# Nanobody design against a mycobacterial DUF732 protein

The target, a DUF732 domain-containing protein from Mycobacterium: MSTAGVLSAPLAEADQADDAFIATLEQHGLIVTDTSAFIAMGRAACGRLDKGQTPVAAALSVARDSDLSPHEAGYFIASSINSYCPQHKNLLPRH

The starting nanobody, numbered sequentially along its chain: QVQLVESGGGLVQPGGSLRLSCAASGFTFSDYSMGWFRQDPGKEREFVAALFWRDGSTAYADSVKGRFTISRDNAKNTLYLQMNNPKPEDTAVYYCARIRGDGKLLSYRSIDYWGQGTQVTVSS

Structure prediction before any mutation:
Amino acid sequence: MSTAGVLSAPLAEADQADDAFIATLEQHGLIVTDTSAFIAMGRAACGRLDKGQTPVAAALSVARDSDLSPHEAGYFIASSINSYCPQHKNLLPRH
Amino acid sequence: QVQLVESGGGLVQPGGSLRLSCAASGFTFSDYSMGWFRQDPGKEREFVAALFWRDGSTAYADSVKGRFTISRDNAKNTLYLQMNNPKPEDTAVYYCARIRGDGKLLSYRSIDYWGQGTQVTVSS
């Protein structure tokens, strides 16, 4: 029985997804003040979507709890989906 | 009229130290969060550090954690960035910024005033 390959692959994919998530947020004008906290928030957003929260509800929650505009909060949620839970991409607006 | 004036930039050797100052005027300094940003030629401004006014907490870019310290002196209306153990990649123009609101999830729309910048060069 071999366990060597399982440990390495998940870490490499997580690092790439995390780097892409942060880069996308910065490209759209968000200021990443705590990389690990933002990653945790993005992954937590996916957890809420998995449990049935809509992307609009998640975005409004982020906007309510921050100084982000609703548009910026929507972009945060879209970036979270694209980076961490692409199974939810069909919930995003096409445009 | 709001003014933010940075000073203290210059040439520093790796492993040395440098302290940047930002003299603020035209507003109630203690009521605002403040930040430091930096910019390489041809690139966008990058977050360095923030100090949040309501709870006094601080945040740092990963690349400067443990080396740089943001602080302020409300009696002097001055924001500081202590740069210890600077590296060549810290070479940039450093900007002081005023942050409106008291949230910690920020965008560049949260910055309503910028200073004119001070050059820091870390010799290689």

All structures and binding effects here come from computation, not measurement.

## CDR3 along the target's loops

Problem: Step 1 puts glutamine in place of Tyr108 in the binder's CDR3 loop. The tyrosine rests against target Gly29 and Ile31, with a backbone hydrogen bond to Gly29. What is the predicted effect on binding?

Solution: None. Glutamine keeps these contacts, so the ring seems dispensable. The starting design remains the reference, the best design so far and the basis for each new step.

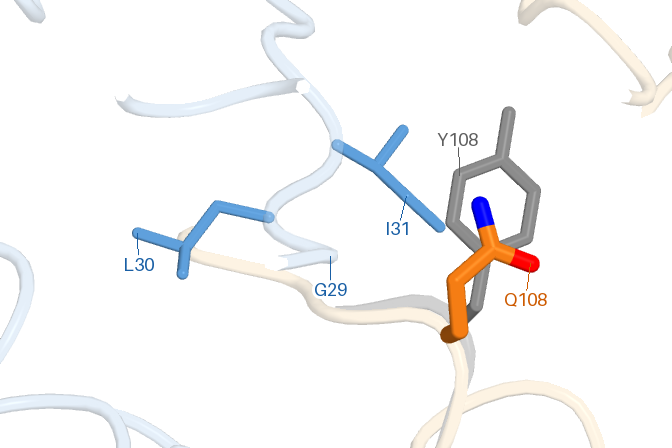
Glutamine (orange) in place of Tyr108 (gray), beside target Gly29, Leu30 and Ile31 (blue). In every panel, a dashed line is a polar contact in that particular model; a bond that most other predictions lack is treated as absent in the text.

Problem: Step 2 puts histidine in place of Asp102, which lies near the like-charged target Asp67, and phenylalanine in place of Leu105, which contacts target Phe38, Met41, Ser66 and Leu68. Is the binder improved?

Solution: It appears not; predicted binding hardly changes. Both new residues form backbone hydrogen bonds with Asp67, but phenylalanine loses Leu68. Gains and losses may cancel.

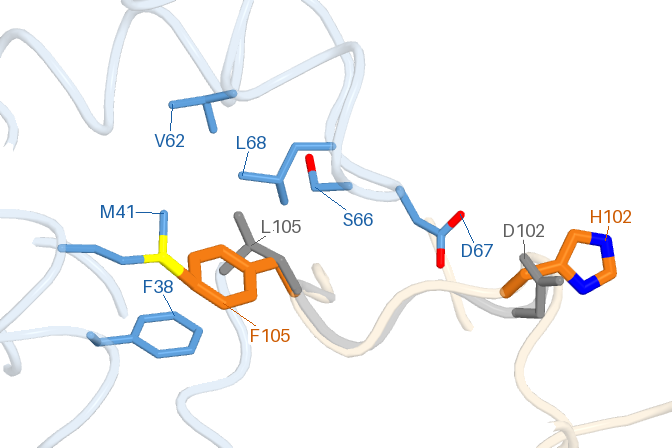
Phenylalanine at 105 and histidine at 102, with target Phe38, Met41, Asp67 and Leu68.

Problem: Step 3 tries asparagine in place of Leu105, against that same largely hydrophobic target patch. Does the binder stick better?

Solution: No, predicted binding is worse, and the complex cannot be modelled reliably. A short polar amide probably suits Phe38, Met41 and Leu68 poorly.

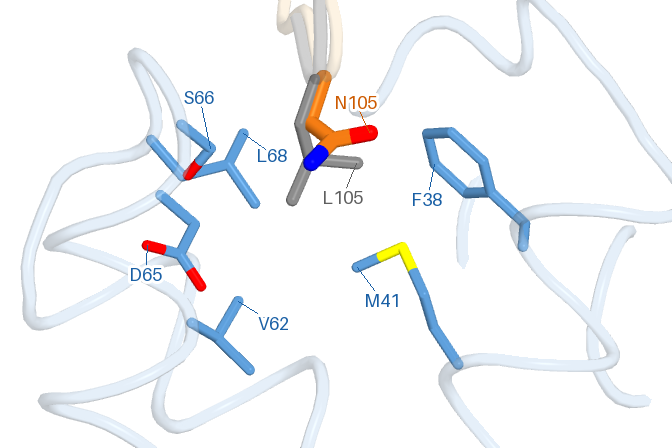
Asparagine in place of Leu105, near target Phe38, Met41 and Leu68.

Problem: Step 4 puts lysine in place of Gly103, whose backbone hydrogen-bonds to target Asp67. What verdict describes the predicted effect?

Solution: Improvement. Lysine lies along target Asp65, Ser66 and Asp67, and although the glycine's bond goes, binder Leu105 and Ser110 gain hydrogen bonds to Asp67. A long, positive side chain plausibly complements this acidic stretch. This design becomes the reference.

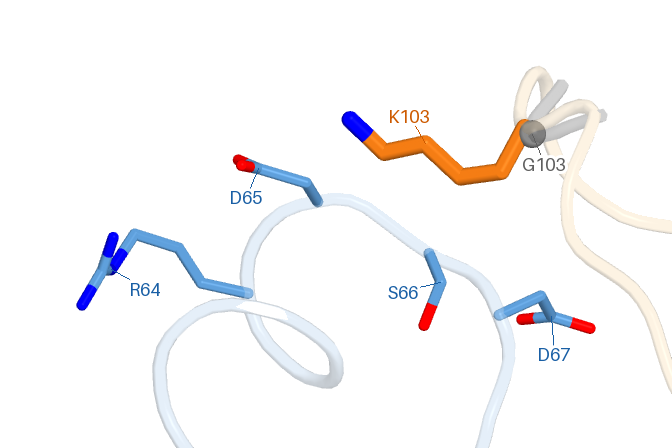
Lysine in place of Gly103, beside target Asp65, Ser66 and Asp67.

Problem: Step 5 tries phenylalanine in place of Tyr108, next to target Gly29 and Ile31. Does this improve the binder?

Solution: Apparently not; modelled binding stays level. The contacts persist, as with glutamine, suggesting that the backbone matters more here than the side chain.

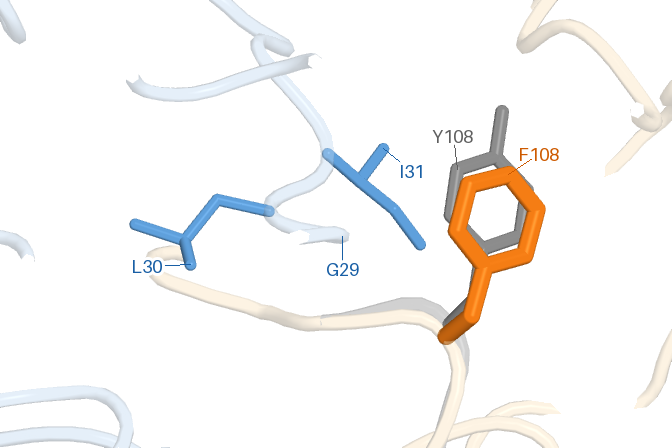
Phenylalanine in place of Tyr108, beside target Gly29, Leu30 and Ile31.

Problem: Step 6 puts leucine in place of Arg100, which only grazes target Asp67. Does the binder hold more tightly?

Solution: No, predicted binding stays roughly where it was. Leucine is equally peripheral, so the arginine's charge probably contributes little. Hydrogen bonding to Asp67 shifts from binder Ser110 to the backbones of Asp102 and Lys103.

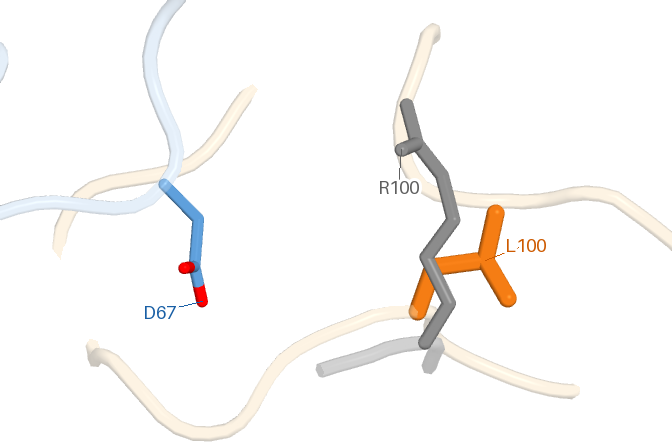
Leucine in place of Arg100, with target Asp67.

## The hydrophobic patch and its neighboring loops

Problem: Step 7 puts serine in place of Leu105, which contacts target Phe38, Met41, Ser66 and Leu68 and bonds to the Asp67 backbone. What is the computed effect?

Solution: Decline. Serine keeps the backbone bond and Ser66 but loses the hydrophobic partners. It is probably too small and polar to cover them.

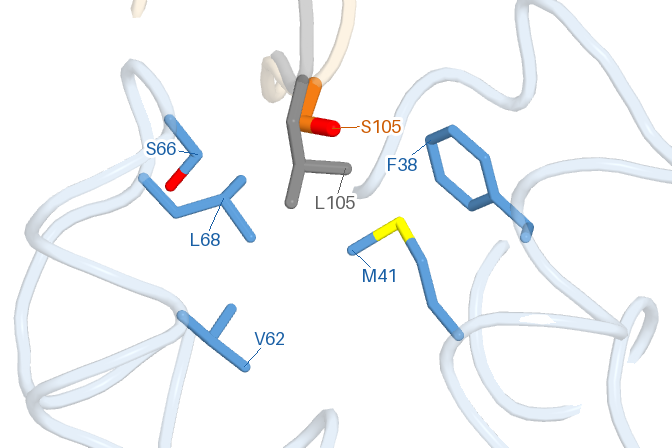
Serine in place of Leu105, with target Phe38, Met41, Ser66 and Leu68.

Problem: Step 8 tries leucine in place of Lys103, which runs along target Asp65, Ser66 and Asp67. Is this a better binder?

Solution: It appears not; predicted binding worsens sharply. Leucine retains only Ser66. Bulk alone seems insufficient, and a branched hydrocarbon offers the aspartates no opposite charge.

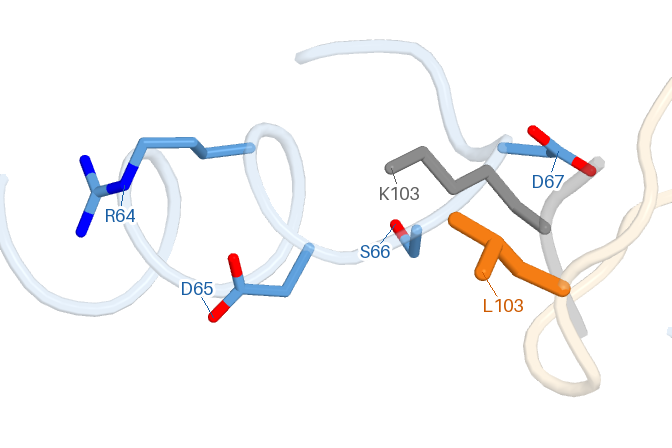
Leucine in place of Lys103, near target Asp65, Ser66 and Asp67.

Problem: Step 9 puts tyrosine in place of Leu105, facing target Phe38, Met41, Ser66 and Leu68. Would you expect a firmer hold?

Solution: No, computed binding is about the same. Tyrosine gains target Ala37 but gives up Leu68. A ring seems to cover the patch adequately without fitting it better.

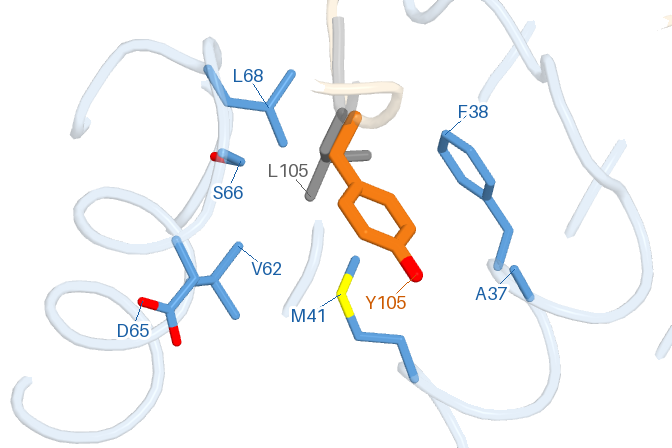
Tyrosine in place of Leu105, with target Ala37, Phe38, Met41 and Leu68.

Problem: Step 10 puts glutamate in place of Leu106, which lies against target Ile31 and hydrogen-bonds to it backbone to backbone. Which word sums up the prediction?

Solution: Decline, and a large one. No dependable bound arrangement emerges. Burying a charge against Ile31 is probably costly, and target Asp67 may repel it.

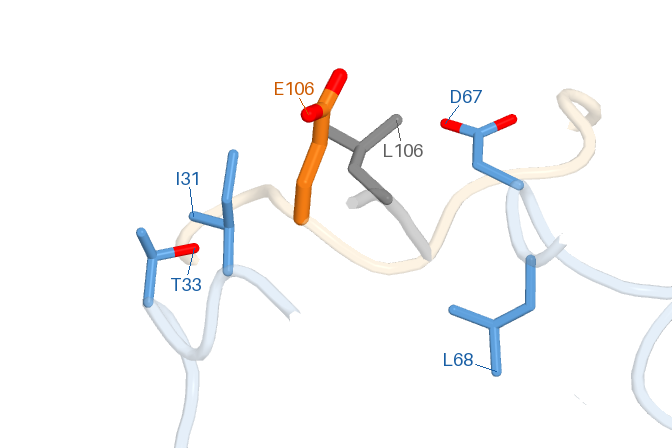
Glutamate in place of Leu106, near target Ile31, Thr33 and Asp67.

Problem: Step 11 combines glutamine in place of Leu105, on the hydrophobic patch, with glycine in place of Arg109, which hydrogen-bonds to target Ser69 and forms a salt bridge with Glu72. Is the binder improved?

Solution: It seems not; predicted binding weakens. Glutamine still reaches Phe38, Met41 and Ser66 but misses Leu68, while glycine forfeits both arginine interactions. Either replacement could be responsible.

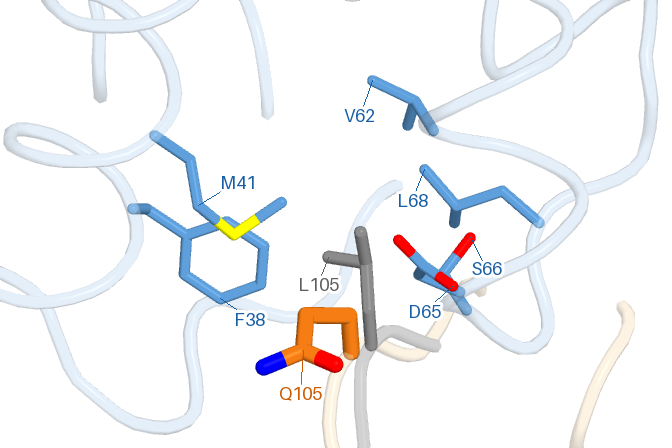
Glutamine in place of Leu105, with target Phe38, Met41, Ser66 and Leu68.

Problem: Step 12 pairs isoleucine in place of Arg100, at the fringe of target Asp67, with asparagine in place of Lys103, along target Asp65 to Asp67. Does the binder stick better?

Solution: No, modelled binding is worse. Isoleucine makes no lasting contact, while asparagine touches Ser66 and Asp67 and hydrogen-bonds to Asp65 and Asp67. Since position 100 tolerates leucine, losing the lysine's charge is the likelier cause, though this pair cannot prove it.

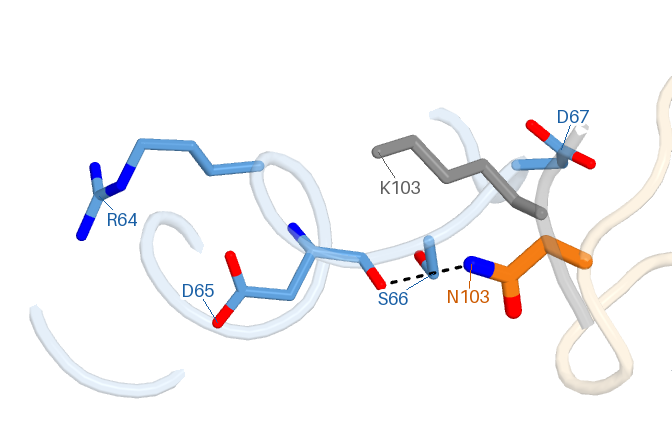
Asparagine in place of Lys103, beside target Asp65, Ser66 and Asp67.

Problem: Step 13 tries methionine in place of Leu105, against target Phe38, Met41, Ser66 and Leu68. What is the expected effect?

Solution: Improvement. Methionine keeps all these partners and also reaches target Phe76. Its flexible, unbranched chain probably extends where leucine and the rings do not. The design with Lys103 and Met105 becomes the reference.

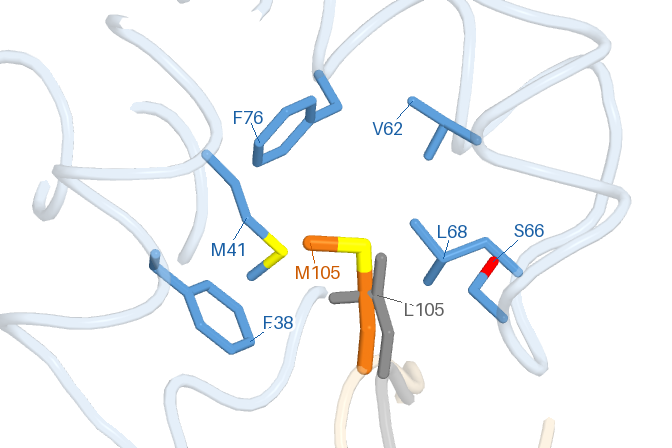
Methionine in place of Leu105, with target Phe38, Met41, Leu68 and Phe76.

## Around target Glu72, Ile31 and Asp67

Problem: Step 14 puts serine in place of Lys103, now contacting target Ser66 and Asp67, and glutamate in place of Ser107, which hydrogen-bonds to target Glu72. Do these improve the binder?

Solution: It appears not; predicted binding falls steeply. Ser103 keeps only Ser66. Glu107 gains target Leu68 and a hydrogen bond to the Ser69 backbone, but brings its negative charge beside Glu72. Both replacements plausibly hurt the charge match.

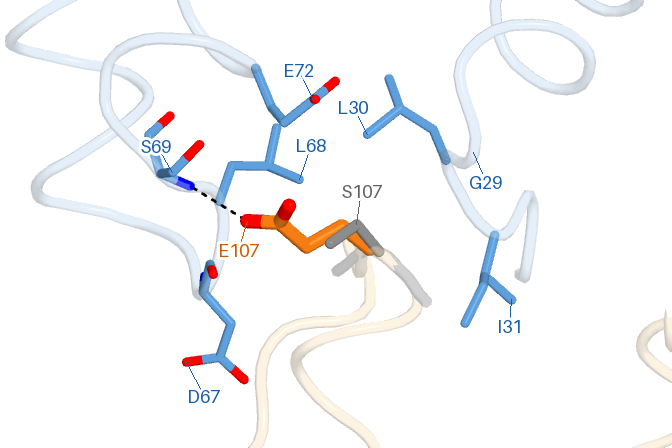
Glutamate in place of Ser107, with target Leu68, Ser69 and Glu72.

Problem: Step 15 puts methionine in place of Leu106, which adjoins target Ile31, and lysine in place of Ile111, which just brushes that residue. Is the hold stronger?

Solution: No, predicted binding is far worse. Methionine preserves the leucine's contacts, while lysine has no stable target partner. So small a contact change does not explain the drop.

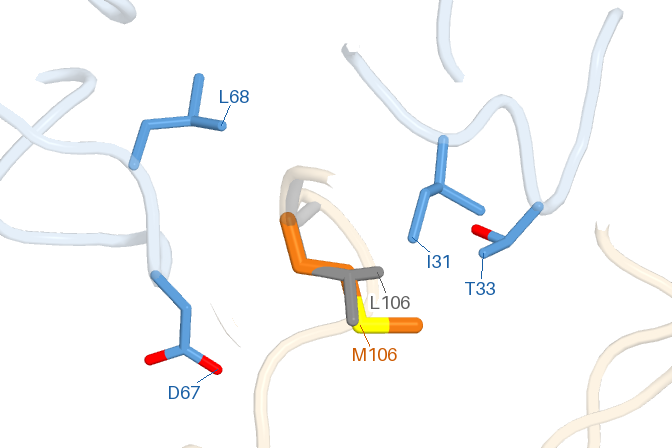
Methionine in place of Leu106, with target Ile31, Thr33, Asp67 and Leu68.

Problem: Step 16 tries aspartate in place of Ser110, now only lightly touching target Asp67. What is the modelled effect?

Solution: Decline, by a wide margin. Aspartate finds no lasting partner, binder Asp102 and Lys103 lose their backbone bonds to Asp67, and Lys103 leaves target Ser66. Repulsion from Asp67 may displace the loop.

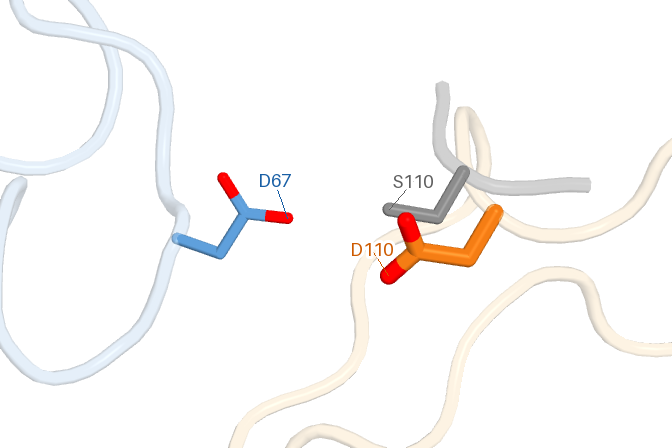
Aspartate in place of Ser110, with target Asp67.

Problem: Step 17 combines glutamine in place of Arg100, which skims target Asp67, with methionine in place of Leu106, against target Ile31. Is the binder improved?

Solution: It appears so; predicted binding strengthens, and this becomes the reference. Both positions keep their contacts, leaving the gain unexplained and the credit unassigned. Because Met106 is tolerated here, Lys111 is the likelier cause of the drop in step 15.

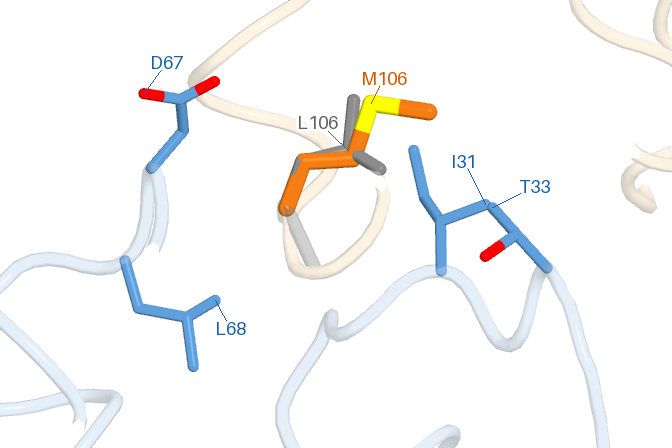
Methionine in place of Leu106, beside target Ile31, Thr33, Asp67 and Leu68.

## The whole interface

The best design carries Gln100, Lys103, Met105 and Met106. It has a confidently modelled interface and is predicted to bind far better than the start.

Its sequence: QVQLVESGGGLVQPGGSLRLSCAASGFTFSDYSMGWFRQDPGKEREFVAALFWRDGSTAYADSVKGRFTISRDNAKNTLYLQMNNPKPEDTAVYYCARIQGDKKMMSYRSIDYWGQGTQVTVSS

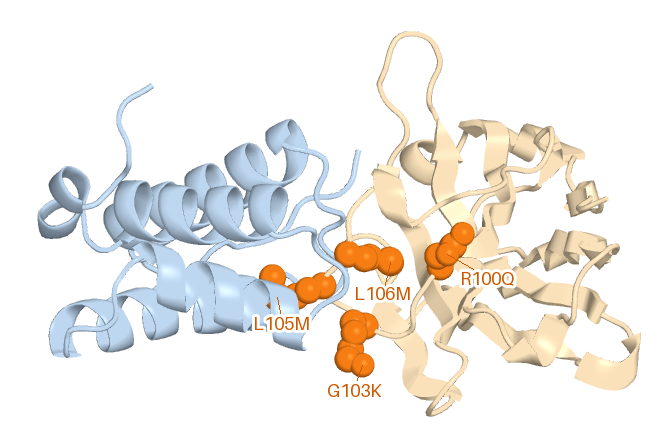
The final complex, with the target pale blue, the binder pale orange and the changed side chains as orange spheres.

The predictions favor a long, flexible, hydrophobic side chain at binder position 105, best of all methionine, which finally contacts target Phe38, Met41, Val62, Leu68 and Phe76. They favor lysine at 103, beside the target's acidic loop, and methionine or leucine at 106, against target Ile31. Positions 100 and 108 appear more forgiving.

Binder Ser107 and Arg109, which engage target Glu72, and Ile111, beside Ile31, seem worth keeping, although each is replaced only as part of a pair. Binder Phe37, Phe47, Ala59 and Asp62 add contacts along target Ile31, Thr33 and Thr35, but remain untested.

The predictions disfavor small polar residues at 105, loss of the lysine at 103, and new negative charge at 106, 110 and probably 107.